Designing a minibinder against a bacterial 2-oxoacid:acceptor oxidoreductase

How does a small helical protein hold a surface where cysteine-rich loops, exposed nonpolar side chains and charges of both signs lie side by side? That is the problem this bacterial 2-oxoacid:acceptor oxidoreductase, or perhaps one domain of it, poses for a 93-residue binder. All structures and outcomes here are computed, not measured.

Target sequence: MSENESNLPEYFTDFNGKRKGKDEPVTVALWKDACKGCGMCVEMCPTNVWKMTETLVKWNGTMVTVDDPNNCTKCRLCEMHCPDFAIKIV

Starting binder: GFLDEVDALNPDEVEAESAAKLLYQFSIYITYLWRKLRKNGSSSRVRRRFRRASKINRKFKRKWRDNPEFLAAMREFRRKNGRFSFREFIRLQ

Here is the predicted structure of the unmutated complex.
């Protein structure tokens, strides 16, 4: 169980995991409503934390979700590049 | 153009509500450029604009990404404008 608390606003969804190869908690936080489904984070993540999913509630019919937070290495590429401010890595 | 206007702004001199509106519009623009790059990944003009837009976005992120007033304003702006403002997206074309 992850002891890492994000202290982010309640509209972020926390996906808790542990960094692979380290006994260190990680939280991948996603603001689902902000996501426009561009897929940039899926392509940028070297360890497949993210996946694209289809949805009827988004303009382009897609959004992202967290596939496996335990794959996260805390590189923060996804957070750094997300144009929607929808991703936080804690 | 739009990139020149946003690039001229000082993130420290913009209020949270104004930053939220601006960066919502900017997110539409960046998403548009990204999708063009994925379709036409060899276009130097689109690639150059995407890099510039991404650099400007990171400048604003350093100021605003953890600011709770900004995040609340962004959430409110998105809610009032639905999924996105189609008219604003067209104006960015």
């Amino acid at each position: 169980m992850s002891e890492n608390e994000s202290n982010l606003p309640e509209y972020f969804t926390d996906f808790n995991g542990k960094r692979k190869g380290k006994d260190e908690p990680v939280t991948v936080a996603l603001w689902k409503d902000a996501c426009k489904g561009c897929g940039m984070c899926v392509e940028m993540c070297p360890t497949n934390v993210w996946k694209m999913t289809e949805t009827l509630v988004k303009w382009n019919g897609t959004m992202v979700t967290v596939d496996d937070p335990n794959n996260c290495t805390k590189c923060r590429l996804c957070e750094m590049h997300c144009p929607d401010f929808a991703i936080k890595i804690v | 153009g739009f990139l020149d206007e946003v690039d001229a702004l000082n993130p420290d001199e913009v209020e949270a509500e104004s930053a939220a509106k601006l960066l919502y519009q900017f997110s539409i623009y960046i998403t548009y450029l990204w999708r063009k790059l994925r379709k036409n990944g060899s276009s130097s003009r689109v690639r150059r604009r995407f890099r510039r837009a991404s650099k400007i976005n990171r400048k604003f992120k350093r100021k605003w990404r953890d600011n709770p007033e900004f995040l609340a304003a962004m959430r409110e702006f998105r809610r009032k404008n639905g999924r996105f403002s189609f008219r604003e997206f067209i104006r960015l074309q």

Every mutation is in the binder. Each variant is made from and compared with the current lead, initially the starting binder.

Variant 1. Binder I28 rests against target K36, and binder T31 against target C38. Is binding lost with I28L and T31Q?

Result: Yes, predicted binding declines. Glutamine still meets target C38, but leucine only grazes K36, and binder S27 loses both its hydrogen bonds to the target. The pair may unsettle how this helix sits.

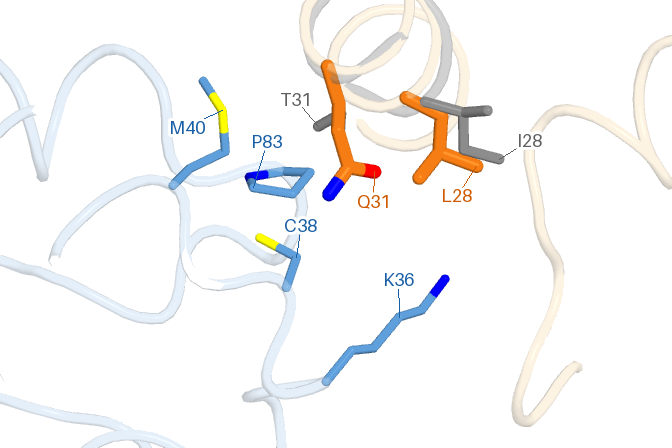
T31Q and I28L near target K36, C38, M40 and P83, with the old binder overlaid on the new pose (old side chains gray, new orange, target residues blue). Throughout, dashed lines are the polar contacts of just the one model drawn; the text counts only contacts that most of the models share.

Variant 2. Binder Y24 lies against target K36, while binder R83 brushes target W59. Do Y24E and R83Q disrupt association?

Result: No, modelled association is essentially unaffected, and the lead stands. Glutamate forms a salt bridge with target K36, and glutamine hydrogen-bonds to the D33 backbone. Backbone bonds lost elsewhere may offset these gains.

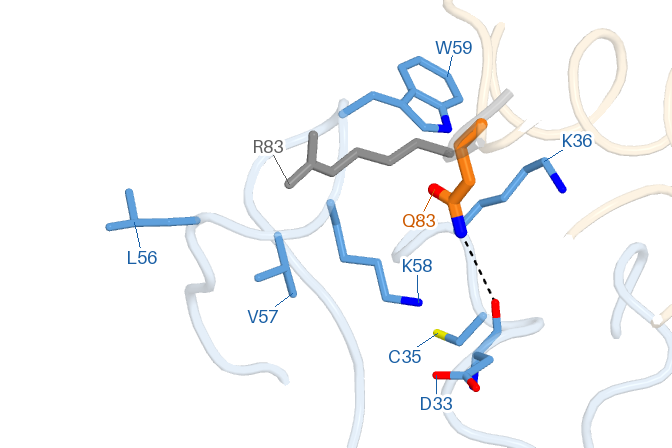
R83Q near target D33, K36 and W59.

Variant 3. Binder S27 hydrogen-bonds to target K36 and D84 beside P83. Binder K61 bonds to the backbone of target E79, M80 and C82 and leans on M80 and F85. True or false: S27W with K61H would cost some binding.

Result: True, and the predicted loss is large. The binder can no longer be placed reliably, so its new contacts are unknown. Tryptophan plausibly overfills the serine's niche, though histidine may contribute.

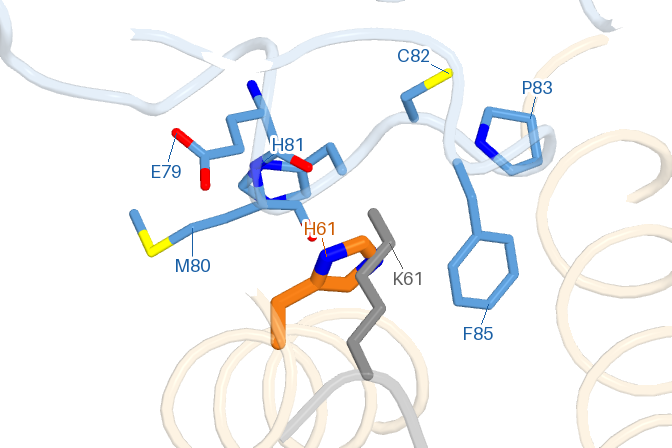
K61H beside target E79, M80, C82 and F85.

Variant 4. Binder S27 sits among target K36, P83 and D84, while binder F84 skims target W59. Is S27N with F84M an upgrade?

Result: No, a predicted downgrade. Asparagine bonds to the target's P83 backbone instead of K36 and D84, and methionine stays marginal. Even modest extra bulk at position 27 may be unwelcome.

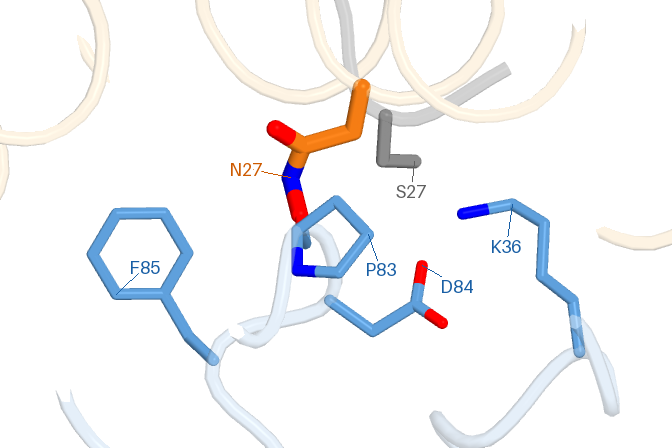
S27N among target K36, P83, D84 and F85.

Variant 5. Binder R35 bonds to the backbone of target K36 and G37, binder K61 to that around target M80, and binder R78 to that of target A34 while pairing with D84. Would a variant with R35W, K61L and R78E lose grip?

Result: Yes, its grip is expected to loosen. Leucine keeps nonpolar contact with target M80 and F85, but tryptophan finds no lasting partner and glutamate hardly reaches D33. Shedding so many polar links without new packing is the likely cost.

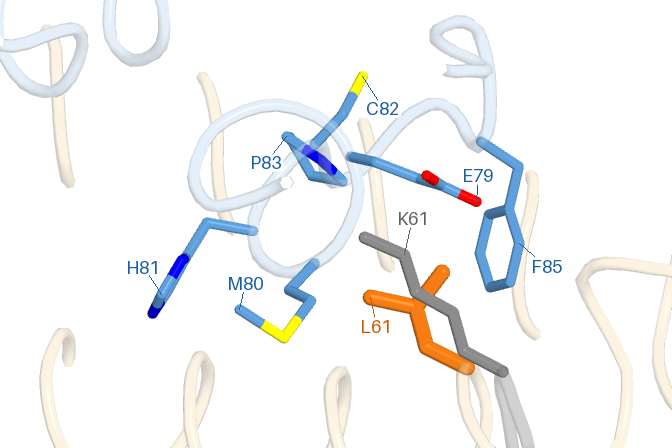
K61L near target E79, M80 and F85.

Variant 6. Binder R58 lies on target M80, and binder L71 on target P9 and W31. Is binding lost with R58A and L71S?

Result: Yes, computed binding declines. Alanine makes no consistent contact, and serine merely grazes target Y11. Both shorter side chains probably leave nonpolar surface uncovered.

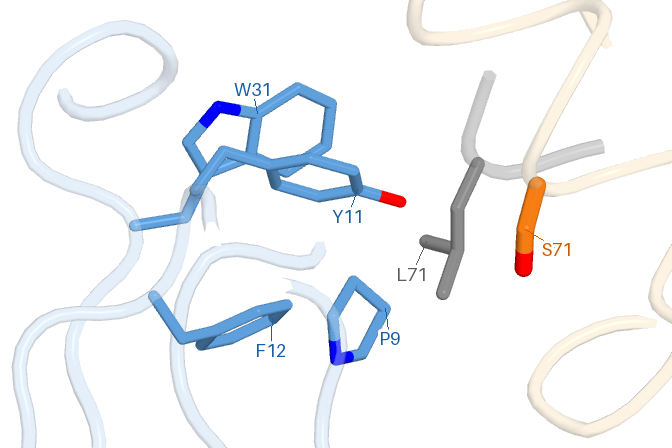
L71S near target P9, Y11 and W31.

Variant 7. Binder R35 holds the backbone of target K36 and G37 and touches N60, while binder A72 brushes target Y11. Do R35A and A72I disrupt association?

Result: Yes, association is predicted to suffer. Alanine drops the arginine's contacts, and binder T31 slips off target C38. Isoleucine remains peripheral, making R35A the likelier cause.

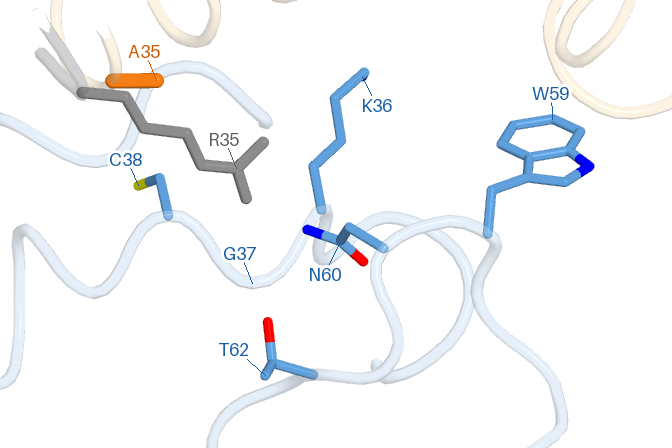
R35A beside target K36, G37 and N60.

Variant 8. Binder R65 pairs with target E79 and rests on F85, close to the like-charged K88. Binder F84 skims target W59. True or false: R65Q with F84Y would cost some binding.

Result: False; predicted binding is retained, and the lead is unchanged. Glutamine hydrogen-bonds to target E79, stays on F85 and bonds through its backbone to K88, while tyrosine has no stable partner. Relieving repulsion may balance the lost salt bridge.

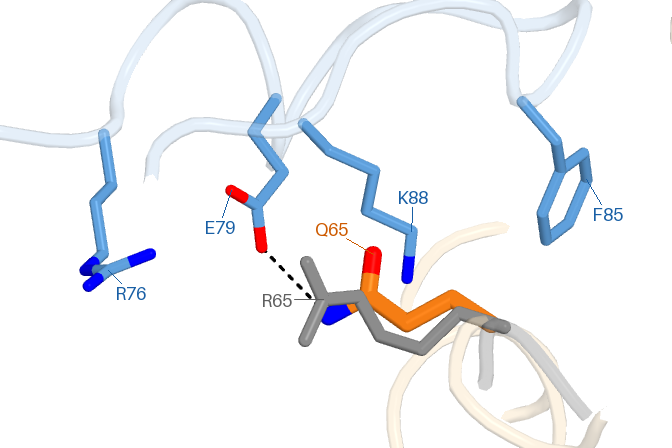
R65Q near target E79, F85 and K88.

Variant 9. Binder T31 touches target C38. Binder R78 bonds to target A34 and D84 but lies near the positive K36. Is T31V with R78V an upgrade?

Result: Yes, a predicted upgrade, and it becomes the current lead. Binder V31 covers target K36 and C38, and binder V78 nestles against target W31, D33 and A34. Binder R58 also gains a hydrogen bond to target H81. Added packing and less repulsion probably outweigh the lost bonds, though neither valine is tested alone.

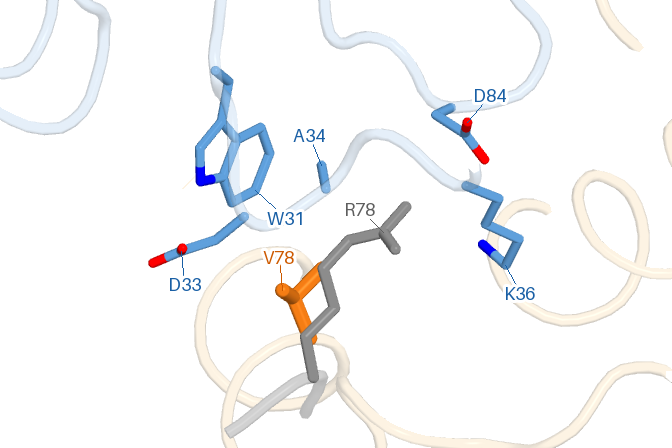
R78V among target W31, D33, A34, K36 and D84.

Variant 10. Binder S54 and R83 lack steady partners, while binder K61 bonds to the backbone around target M80 and touches F85. Would a variant with S54M, K61V and R83E lose grip?

Result: No, its grip is predicted to tighten, and all three mutations carry forward. Methionine spans target M40 and H81, valine sits on M80 and F85, and glutamate lightly brushes V57 through W59. A broader nonpolar patch seems to repay the lysine's lost hydrogen bonds.

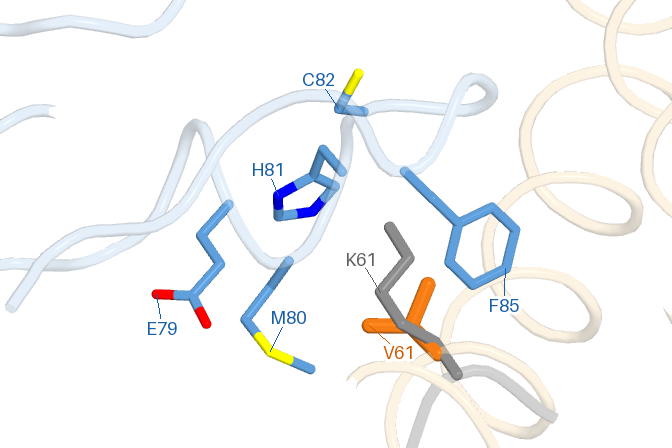
K61V near target M80, H81 and F85.

Variant 11. Binder Y24 rests on target K36, binder R58 bonds to target H81, and binder R75 lies across target Y11 and W31. Is binding lost with Y24L, R58L and R75M?

Result: Yes, predicted binding declines sharply. Binder L24 scarcely reaches target K36, binder L58 trades target H81 for M80, and methionine keeps both aromatic neighbours. The lost contacts may matter, but do not fully explain so large a drop.

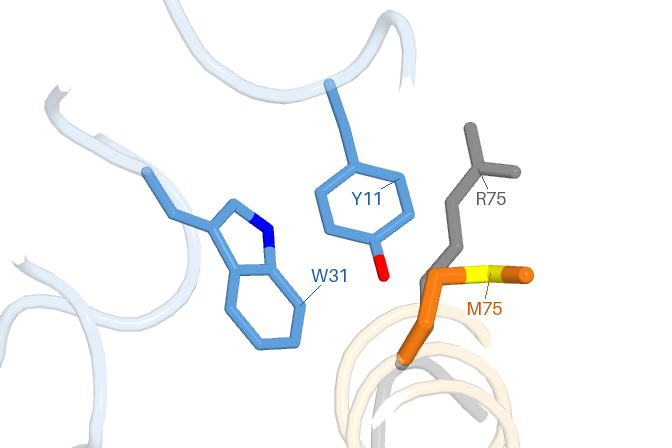
R75M beside target Y11 and W31.

Variant 12. Binder N57 only skirts target M80 through P83 and F85. Binder R65 pairs with target E79 and bonds through its backbone to K88. Do N57H and R65A disrupt association?

Result: No, modelled association is promoted, giving a new lead. Histidine bonds to the target's C82 backbone and presses against P83 and F85. Alanine keeps the bond to target K88 and touches F85. The ring plausibly fills underused space, although the two mutations' effects cannot be separated.

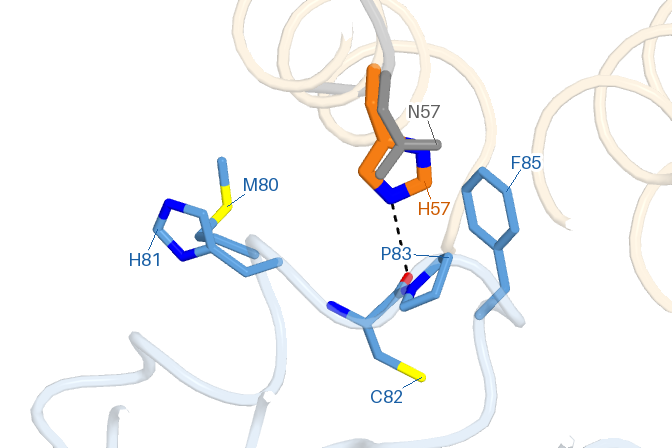
N57H among target C82, P83 and F85.

Variant 13. Binder R35 contacts target K36 and N60, binder F50 touches target M40, and binder R58 lies along target M80 and bonds to H81. True or false: R35E, F50L and R58F together would cost some binding.

Result: False; computed binding holds about level, and the lead stays. Glutamate and leucine largely disengage, but phenylalanine covers target M80 and H81, and binder H57 gains a bond to the target's M80 backbone. These contacts may compensate, so binder R35 appears dispensable in this setting.

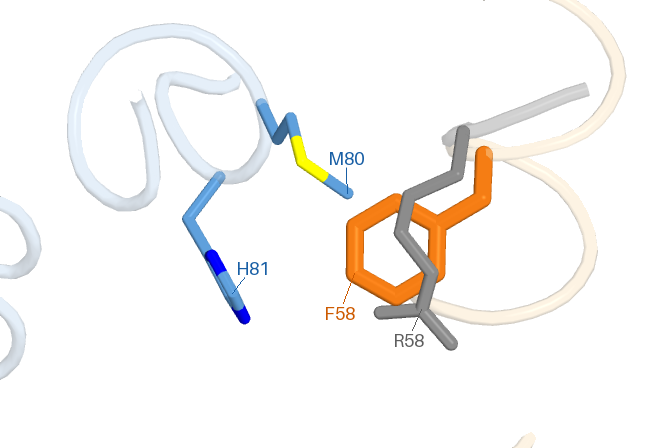
R58F beside target M80 and H81.

Variant 14. Binder R35 bonds to the target's K36 backbone, and binder D66 pairs with target K88 near E79. Binder R75 now pairs with target E10 while covering Y11 and W31. Is the combination R35Y, D66S and R75M an upgrade?

Result: No, a computed downgrade. Tyrosine touches target W59 and bonds to N60, serine bonds to K88, and methionine stays on Y11 and W31. Both salt bridges vanish and some packing elsewhere is lost, which may explain the decline.

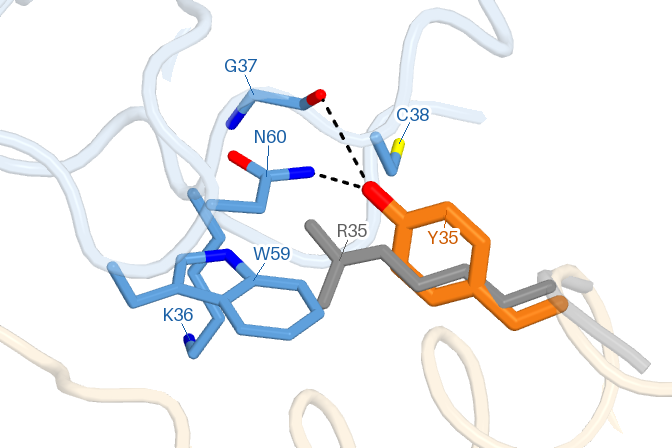
R35Y near target K36, W59 and N60.

Variant 15. Binder I28 now only grazes target K36, and binder F86 has no regular partner. Would a variant with I28H and F86M lose grip?

Result: No, its predicted grip stays about the same, and neither mutation is kept. Histidine settles against target K36 while methionine remains free. The extra contact apparently adds little.

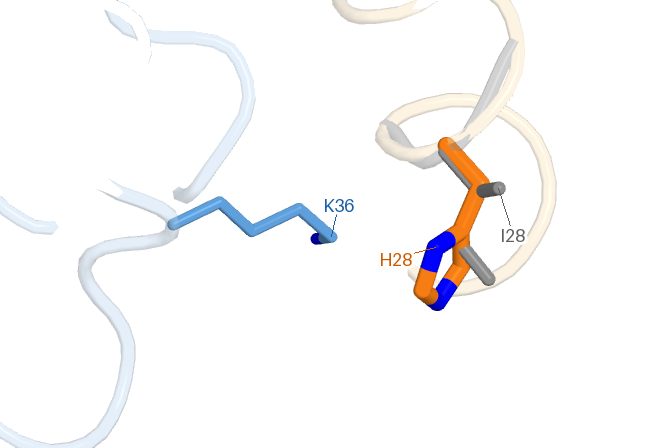
I28H beside target K36.

Variant 16. Binder L23 touches target F85, while binder F86 is unengaged. Is binding lost with L23A and F86M?

Result: No, predicted binding is preserved, without a change of lead. Alanine still reaches target F85 and methionine meets W59, though binder M74 leaves target F85. Position 23 seems not to need its bulk, unless the new contact masks a cost.

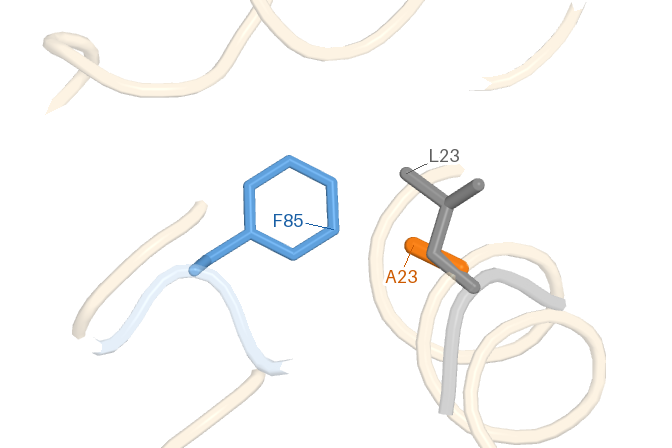
L23A beside target F85.

Variant 17. Binder I28 brushes target K36, and binder I90 makes no lasting contact. Do I28H and I90V disrupt association?

Result: No, computed association is about unchanged, and the lead holds. Histidine again rests on target K36, and valine stays clear of the interface, reinforcing the inference that this histidine offers little.

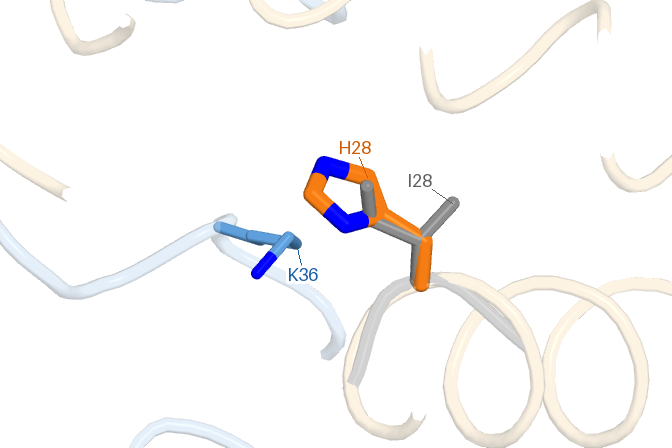
I28H next to target K36.

The best design is variant 12, carrying T31V, S54M, N57H, K61V, R65A, R78V and R83E. It is predicted to bind far better than the starting binder, with a confidently modelled interface.

Final sequence: GFLDEVDALNPDEVEAESAAKLLYQFSIYIVYLWRKLRKNGSSSRVRRRFRRAMKIHRKFVRKWADNPEFLAAMREFVRKNGEFSFREFIRLQ

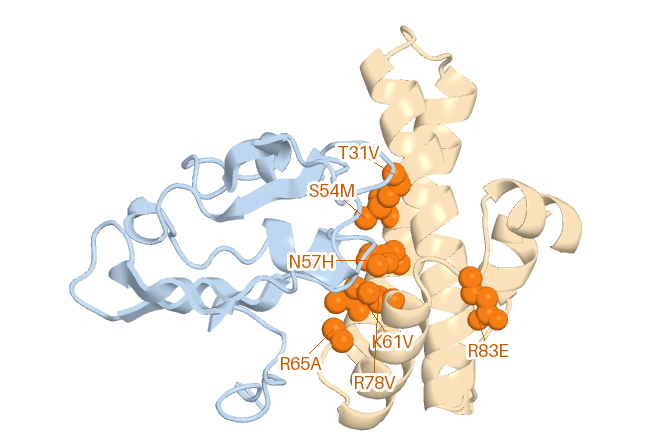
The final complex, with the target pale blue, the binder pale orange and side chains that differ from the start as orange spheres.

The predictions favor close, largely nonpolar packing: binder V31 on target K36, C38 and P83; binder V78 on target W31 and A34; binder M54 across target M40 and H81; and binder H57, V61 and A65 around target F85, with the histidine also bonding to backbone. These gains arrive in groups, so individual credit is uncertain.

Around that packing, they favor keeping a small hydrogen-bonding serine at binder position 27, arginine or perhaps phenylalanine at 58, leucine at 71, and the salt-bridging D66 and R75. Binder W34 and R38 hold the target's C38, M40 and E43 region, but are never varied. Binder positions 23, 86 and 90 look tolerant.

The changes to avoid, judging by the variants predicted to bind worse, are enlarging position 27, placing a longer polar residue at 31, trimming 58 and 71 together, putting methionine at 75, and removing polar links such as those of binder R35 without compensating contacts.